Side-chain changes in a nanobody against a nitrous oxide reductase maturation protein

The target is a bacterial outer-membrane lipoprotein involved in the maturation of nitrous oxide reductase. The site spans several strands and neighboring loops, mixing nonpolar and polar side chains.

Target sequence: MNIVDKQHAAQYVTKKGKQFKFDAIECMVNQLREVDEKDIAVIVVSDYGNPGEMTDGVKAIYLVSPKIKSPMGAFLSAFGEKEKAALTQKDFTGELYDWNAIKAKLAKD

Starting nanobody: EVQLVESGGGVVQPGGSLRLSCVASRIISRNTLMAWYRQTPGNQRDWLATILNSRLQYYADSVKGRFTVSRDNAKNTVYLQMNSLRPEDTALYYCRDQNNGYWGQGTLVTVSS

Modelled complex:
Amino acid sequence: MNIVDKQHAAQYVTKKGKQFKFDAIECMVNQLREVDEKDIAVIVVSDYGNPGEMTDGVKAIYLVSPKIKSPMGAFLSAFGEKEKAALTQKDFTGELYDWNAIKAKLAKD
Amino acid sequence: EVQLVESGGGVVQPGGSLRLSCVASRIISRNTLMAWYRQTPGNQRDWLATILNSRLQYYADSVKGRFTVSRDNAKNTVYLQMNSLRPEDTALYYCRDQNNGYWGQGTLVTVSS
């Protein structure tokens, strides 16, 4: 039904007011490598554990799970709550990352 | 297209408070990032605060602890509560729909000793 996967969406906004929207978290992370973090006002990502909600990207927990497809193929989902991330990891397998760790993982890929 | 109209600006003494309002002409989606900026003559607009909802609010260091952003989706309105105002807070204050790039026309705040 959904041509655009809203469960893996991401957005950042710079302090000067420029907005950048992404259909996948990994695409946002790739672009953020080119941006000085002090110039960013907001980073938000879709909360996979609470569909339809966004959560703070810097404080989110990230799951890379081969059983949860994402639009750009990194199998990457974000969670606002640690408990829901852990439960999803148990059900679907995969590895959990915080913000700094997921940035490092995607940089190697 | 959405029109954003700011109000609540005025002249206030240092240490005073003002509450700014921003009314949108159409329903603001609950997933829309709404923000406040300010501008002094000859300078770019400075980001002050962004709100998504009651749990996700972000502030620039220069106003953290003094300003509070809030929204009332039923009224299509975003607020900026400004406390402990200082002369350097004198500026034209703008509301912005950060998802769609719309700006209001601004409301003037003057903090004068």
């Amino acid at each position: 039904m959904n041509i655009v996967d809203k469960q893996h969406a991401a957005q950042y906004v710079t302090k000067k007011g420029k907005q950048f929207k992404f259909d996948a978290i990994e695409c946002m992370v790739n672009q953020l490598r080119e941006v000085d973090e002090k110039d960013i006002a907001v980073i938000v990502v879709s909360d996979y554990g609470n569909p339809g909600e966004m959560t703070d990207g810097v404080k989110a927990i990230y799951l890379v799970s081969p059983k949860i497809k994402s639009p750009m193929g990194a199998f990457l989902s974000a969670f606002g709550e640690k408990e829901k991330a852990a439960l999803t990891q148990k059900d679907f397998t995969g590895e959990l990352y915080d913000w700094n760790a997921i940035k490092a993982k995607l940089a190697k890929d | 297209e959405v029109q954003l109209v700011e109000s609540g600006g005025g002249v206030v003494q240092p240490g005073g408070s003002l509450r700014l309002s921003c009314v949108a002409s159409r329903i603001i989606s609950r997933n829309t990032l709404m923000a406040w900026y300010r501008q002094t003559p000859g300078n770019q607009r400075d980001w002050l605060a962004t709100i998504l909802n009651s749990r996700l609010q972000y502030y620039a260091d220069s106003v953290k602890g003094r300003f509070t952003v809030s929204r009332d989706n039923a009224k299509n309105t975003v607020y900026l509560q400004m406390n402990s105002l200082r002369p350097e807070d004198t500026a034209l204050y703008y509301c912005r729909d950060q998802n769609n790039g719309y700006w209001g026309q601004g409301t003037l705040v003057t903090v004068s000793s």

Numbering is sequential along each chain, not an antibody scheme. Every structure and every effect on binding here comes from computation, not experiment.

The starting design is the first reference. Its R30 and L33 lie in CDR1; T50, L52, L56 and Y58 in CDR2; and R96, Q98 and N99 in CDR3. These meet the target along with framework residues Y37 and W47. Each variant is built on the reference and replaces it only by improving on it.

Following L to F at position 52, the nanobody is predicted to bind much more weakly. The leucine rests against target M54, but with phenylalanine no reliable complex emerges. The larger, rigid ring may lack room.

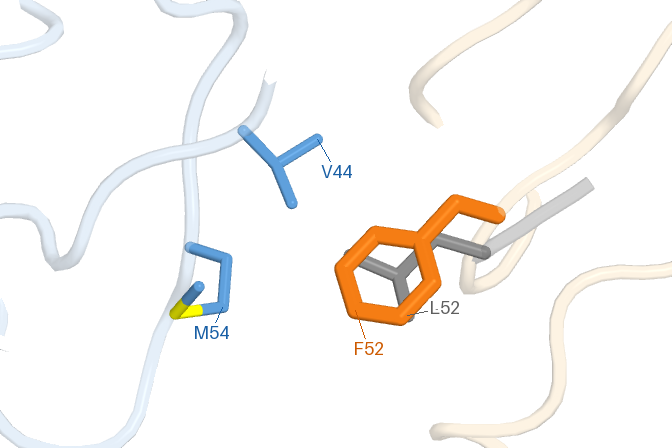
L to F at position 52 near target V44 and M54, with the old side chain gray, the new one orange and target residues blue. In every panel, a dashed line is a polar contact in that particular model; a bond that most other predictions lack is treated as absent in the text.

Predicted affinity after R to A at position 30, N to R at 100 and G to S at 101 is about the same. Position 30 gives up a salt bridge to target E53 and a hydrogen bond to the backbone of target G52, while the other two, in CDR3, lose only marginal contacts. Binder N99 gains a hydrogen bond to target K21, which may compensate.

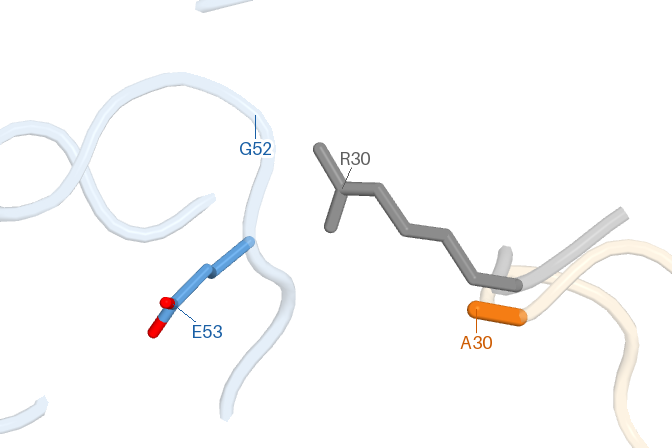
R to A at position 30, with target G52 and E53.

When it comes to R to M at position 30 and N to R at 99, modelled binding stays roughly where it was. The salt bridge goes again, as do the backbone hydrogen bonds from position 99 to target Q19 and K21. Binder Y37 and Y58 gain contacts with target K15 and V44, respectively. The salt bridge appears dispensable here, perhaps because water competes for exposed charges.

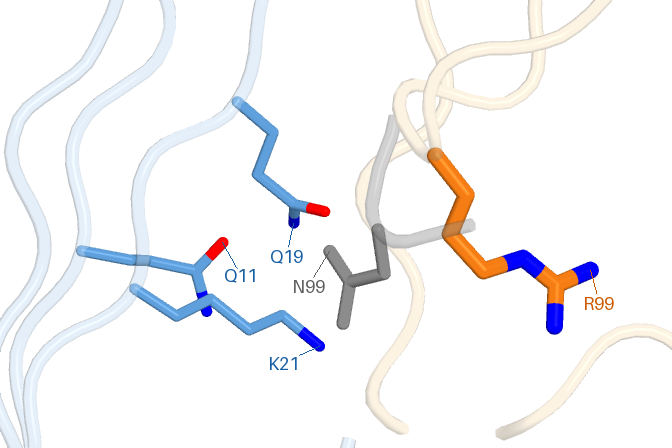
N to R at position 99, with target Q11, Q19 and K21.

With N to G at position 100, the nanobody is expected to bind about as strongly as before. The asparagine only grazes target Q19 and K21, so there seems little to lose.

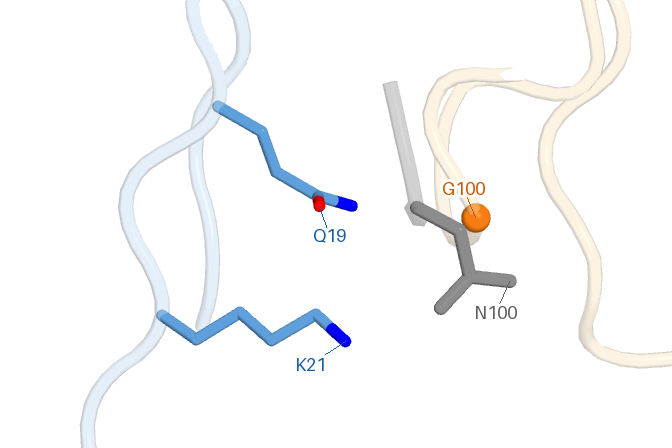
N to G at position 100, with target Q19 and K21.

Computed affinity is also maintained after N to G at position 99. Glycine keeps only faint contact with target Q19 and K21, without the backbone hydrogen bonds. Those bonds seem to add little in this setting.

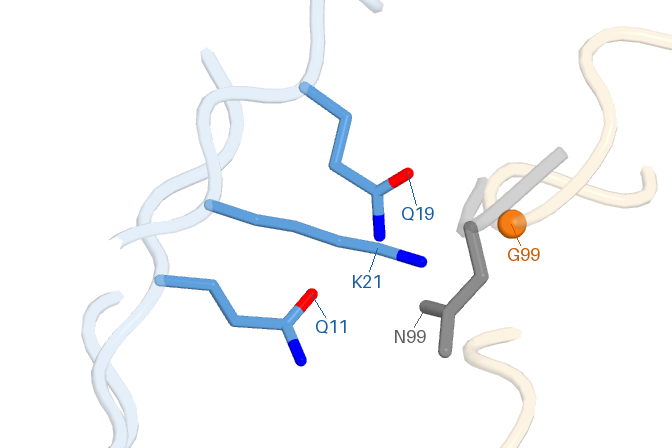
N to G at position 99, with target Q11, Q19 and K21.

For G to M at position 101, predicted binding holds about level. The glycine brushes target Q19, and the methionine finds no lasting partner. The nanobody shifts, bringing its L33 against target V13 and its Q98 against target Q19, to no net benefit.

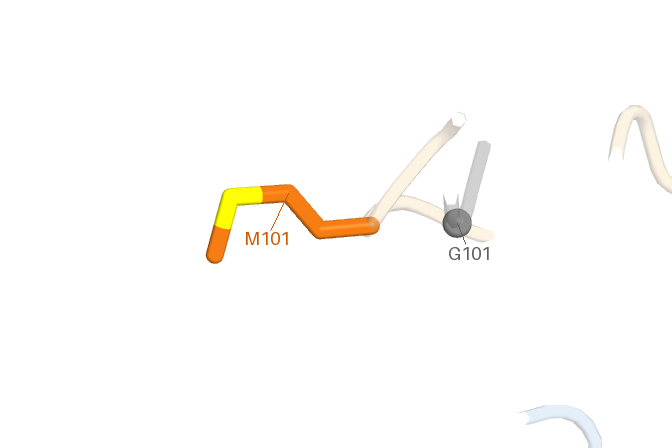
G to M at position 101, with the old binder laid onto the new pose and no target residue close enough to draw.

Following L to A at position 52, the nanobody is predicted to bind much more strongly. Alanine hardly reaches target M54, and binder L33 leaves target Q11 and V42. However, binder N31 in CDR1 now lies against target V4 and M54 and makes a backbone hydrogen bond to target N2. Together with the phenylalanine result, this suggests that bulk at 52 keeps neighboring residues from settling onto the target. This variant becomes the reference.

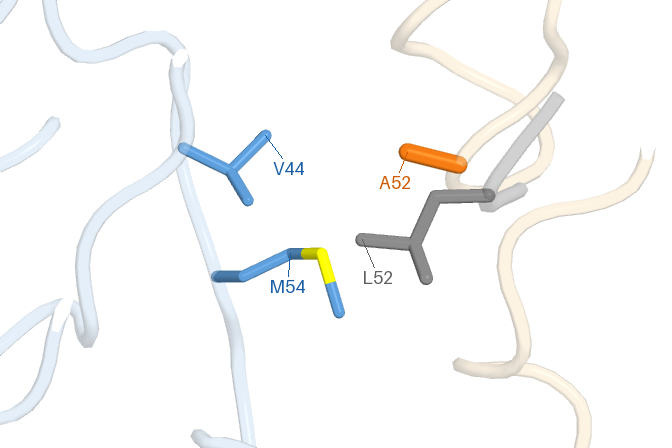
L to A at position 52, with target V44 and M54.

Modelled affinity after T to V at position 50 and L to A at 56 falls sharply, and no dependable binding arrangement remains. In the reference, T50 touches target V42, and L56 covers target T55 and D56. Valine removes a hydroxyl and alanine removes much nonpolar surface, so either could be responsible.

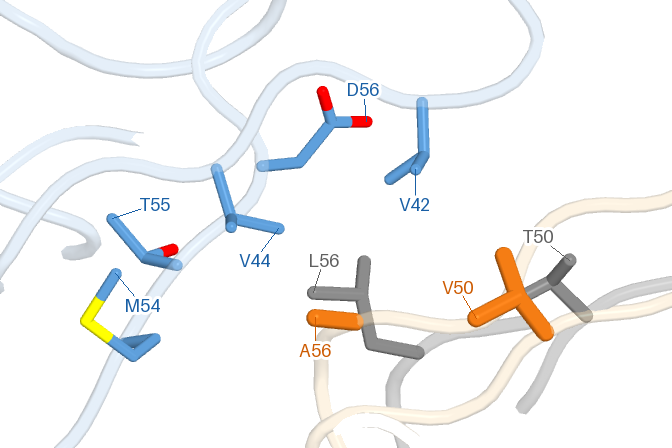
T to V at position 50 and L to A at 56, with target V42, V44, T55 and D56.

As for T to K at position 50, Y to Q at 58 and R to Q at 96, predicted binding gets far worse, with no credible complex. The reference's Y58 lies across target V42, V44 and D56 and hydrogen-bonds to D56 and the backbone of target I43. Its R96 bonds to the backbone of target G17. Losing the ring while placing a charge beside target V42 plausibly spoils a nonpolar patch.

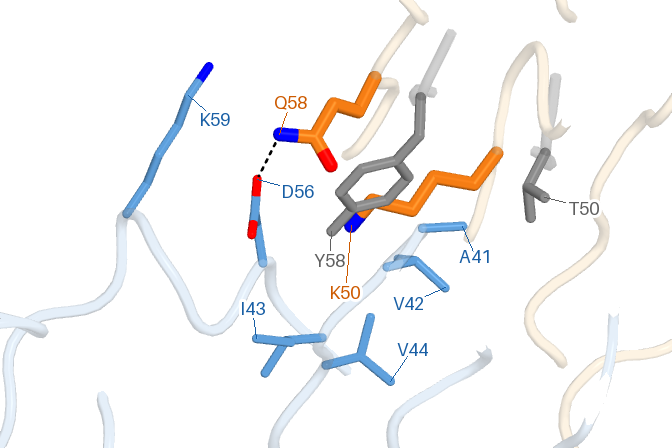
T to K at position 50 and Y to Q at 58, with target V42, I43, V44 and D56.

After L to H at position 33 and Y to K at 58, the nanobody is expected to bind far more weakly, again without a trustworthy placement. L33 had rested on target M54, and Y58 on the target's two valines. Both replacements are more polar and probably suit these greasy partners poorly.

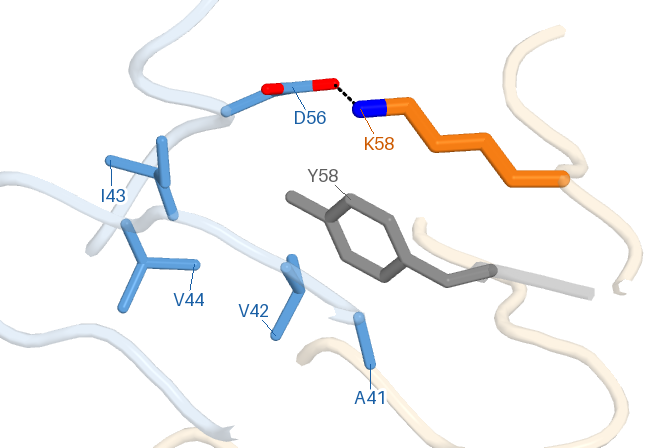
Y to K at position 58, with target V42, I43, V44 and D56.

Computed affinity decreases following T to A at position 32 in CDR1, A to G at 52 and L to I at 56. Isoleucine adds target V44 and M54 to the leucine's contacts, but positions 32 and 52 lose their light touch on the target. Binder N31 leaves target N2 and V4, and bonds instead to the backbone of target M54. Glycine may loosen CDR2, though no change is isolated.

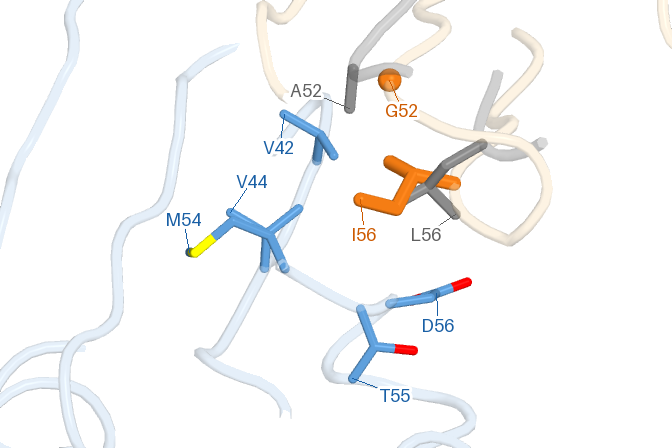
A to G at position 52 and L to I at 56, with target V44, M54, T55 and D56.

With Y to N at position 58 and Q to I at 98, predicted binding gets worse. Asparagine trades the ring's broad coverage for a hydrogen bond to the backbone of target A41, and binder N31 slips off target N2 and V4. Isoleucine keeps target V13 and adds target Q19, so position 58 is the likelier cause.

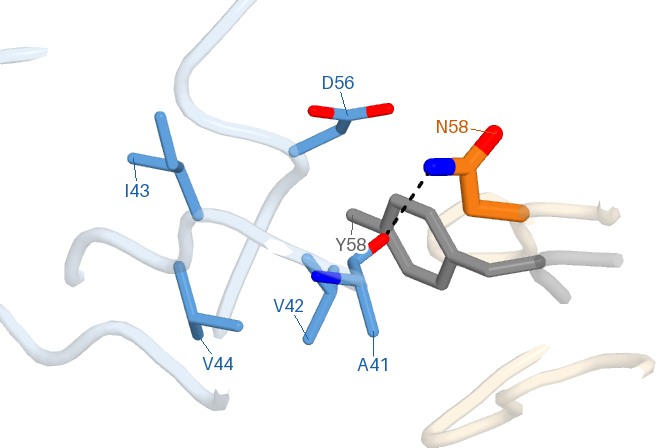
Y to N at position 58, with target A41, V42, V44 and D56.

Following N to D at position 31, T to K at 50 and R to K at 96, modelled binding is much weaker and no convincing complex forms. Charges now replace neutral residues that faced nonpolar ones: target V4 and M54 for position 31, and target V42 for position 50. Burying them would be costly, and lysine at 96 may also miss the arginine's bond to target G17.

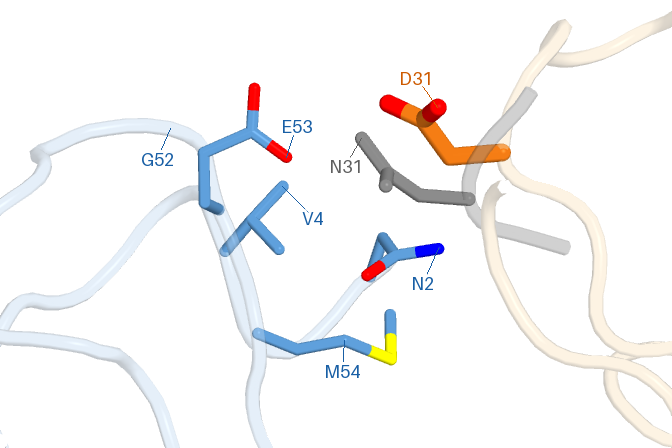
N to D at position 31, with the variant laid onto the earlier design's pose near target N2, V4 and M54.

Predicted affinity after R to Y at position 96 and G to Y at 101 increases. Y96 keeps the hydrogen bond to the backbone of target G17 and also leans on that residue. Y101, where glycine had no stable contact, lies against target Q19 and bonds to its backbone, while binder N99 gains a bond to Q19. Tyrosine's flat ring and hydroxyl seem to suit this accessible backbone, though the credit cannot be divided. Both changes enter the reference.

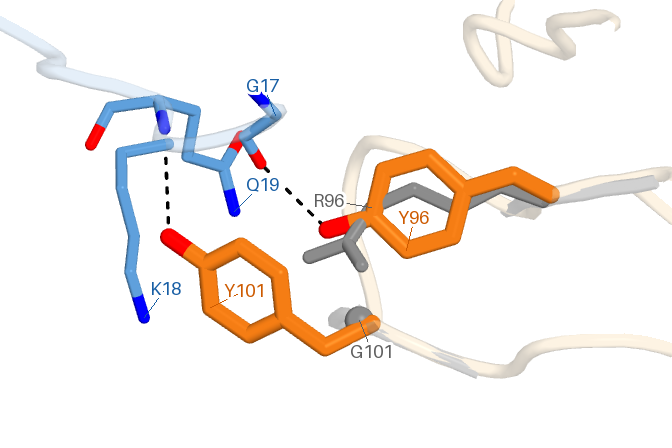
R to Y at position 96 and G to Y at 101, with target G17 and Q19.

When it comes to S to D at position 29 in CDR1, N to T at 99 and Y to D at 101, computed binding gets much worse. D101 scarcely reaches target Q19, and T99 swaps bonds to target Q11 and Q19 for a backbone bond to target K21. D29 loses a faint contact with target N2, and binder N31 lets go of target N2, V4 and M54. Weakened contacts in both loops probably add up.

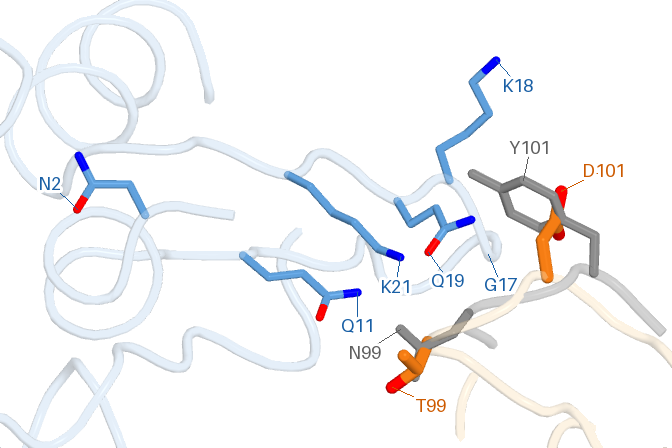
N to T at position 99 and Y to D at 101, with target Q11, Q19 and K21.

After S to L at position 29, Y to N at 58 and N to H at 99, the nanobody is predicted to bind far more weakly. L29 finds no partner, and H99 lacks the bonds to target Q11 and Q19. N58 again bonds to the backbone of target A41 while uncovering the valines, and binder N31 again leaves target N2 and V4.

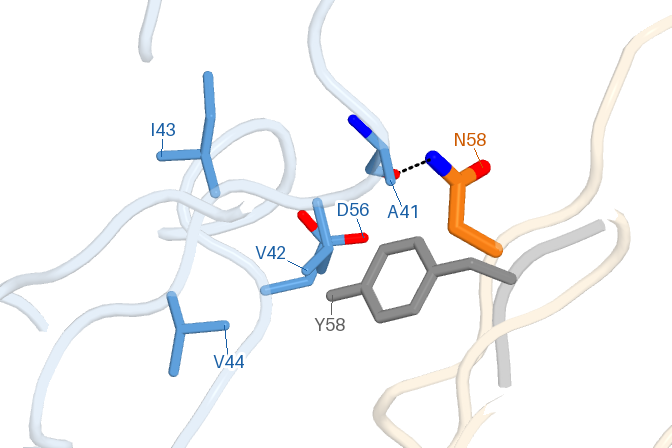
Y to N at position 58, with target A41, V42, V44 and D56.

Modelled affinity following L to I at position 56, Y to V at 58 and N to T at 99 increases. I56 trades target M54 for V44, V58 sits against target A41 and V42, and T99 bonds to target Q11 and, through its backbone, K21. The nanobody shifts, so that its N31 and L33 reach target Q11 and L33 also meets target V44. Nonpolar character at 58 thus seems to matter more than the ring. I56 and T99 each appeared in a losing variant, so context evidently counts. All three changes pass into the reference.

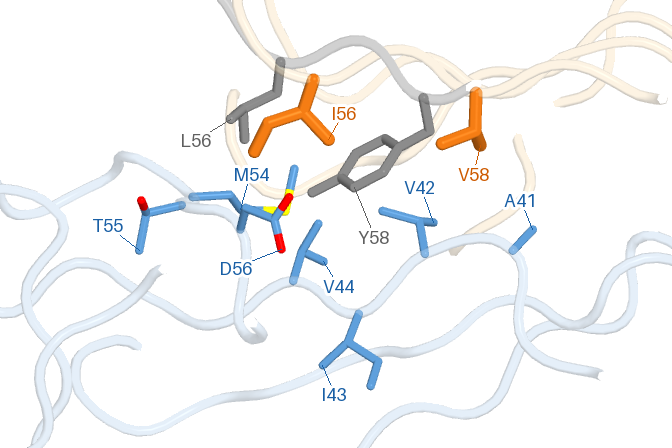
L to I at position 56 and Y to V at 58, with target A41, V42, V44, T55 and D56.

For R to T at position 30, I to M at 56 and Q to A at 98, predicted binding gets worse. Methionine keeps the isoleucine's partners, and binder R55 takes over the salt bridge to target E53. Alanine, however, loses the glutamine's close fit against target V13 and Q19 and its bond to the backbone of target G17. That may be the main cost, along with CDR1 leaving target Q11.

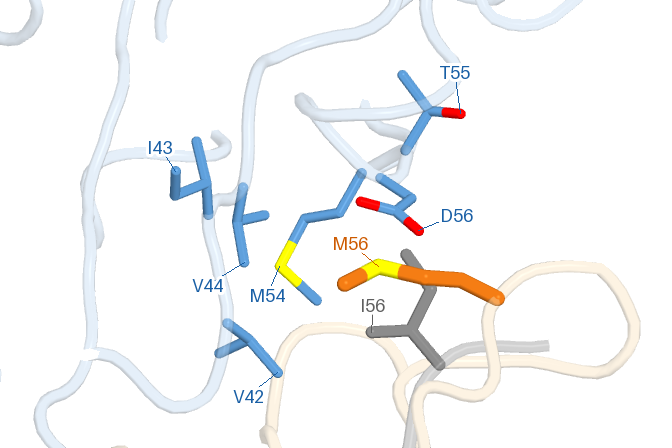
I to M at position 56, with target V44, T55 and D56.

Following R to K at position 30, I to S at 56 and T to H at 99, the nanobody is expected to bind much more weakly. K30 misses the salt bridge, and H99 bonds to target K21 but not Q11. Serine leaves target V44 and only skims T55 and D56. The nanobody shifts, and its L33 and A52 come off target M54, suggesting that the nonpolar center has loosened.

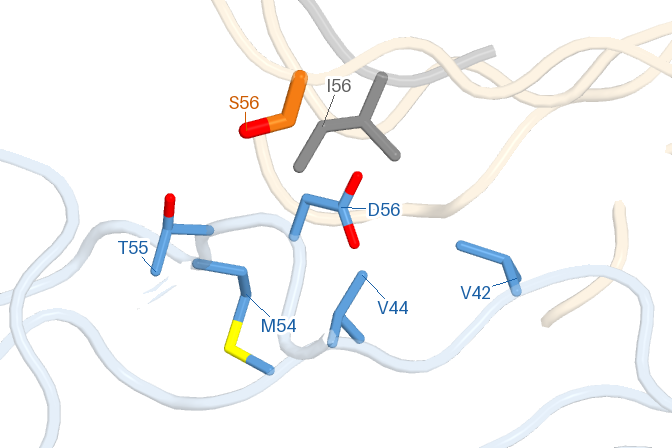
I to S at position 56, with target V44, M54, T55 and D56.

The best design carries A52, I56, V58, Y96, T99 and Y101. Its interface is modelled with confidence, and it is predicted to bind far more strongly than the starting nanobody.

Final nanobody: EVQLVESGGGVVQPGGSLRLSCVASRIISRNTLMAWYRQTPGNQRDWLATIANSRIQVYADSVKGRFTVSRDNAKNTVYLQMNSLRPEDTALYYCYDQTNYYWGQGTLVTVSS

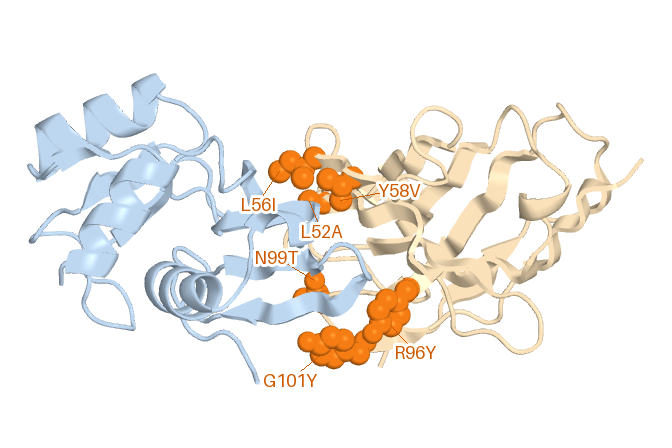
The whole final complex, with the target pale blue, the binder pale orange and side chains that differ from the start as orange spheres.

The predictions favor a binder that covers target A41, V42, V44 and M54 with well-fitted nonpolar side chains. In this nanobody, that means L33, I56 and V58, with framework W47 spanning target A41 and the K15 to G17 stretch. The clearest preference, supported by single changes, is for a small residue at binder position 52, where alanine beats leucine and phenylalanine fares badly.

At the polar edge, the predictions favor neutral hydrogen-bonding residues: binder N31 and T99 at target Q11, Y37 and Q98 at the backbone of target G17, and Y101 along target Q19. Y96 arrives with Y101 but is not among the final design's main contacts. The salt bridge from binder R30 to target E53 persists, yet seems optional in the starting design, as does the side chain at 100.

The predictions argue against bulk at binder position 52 and, less firmly because those changes come in groups, against charge at 31 or 50, polar replacements at 33 or 58, and very short side chains at 56 or 98.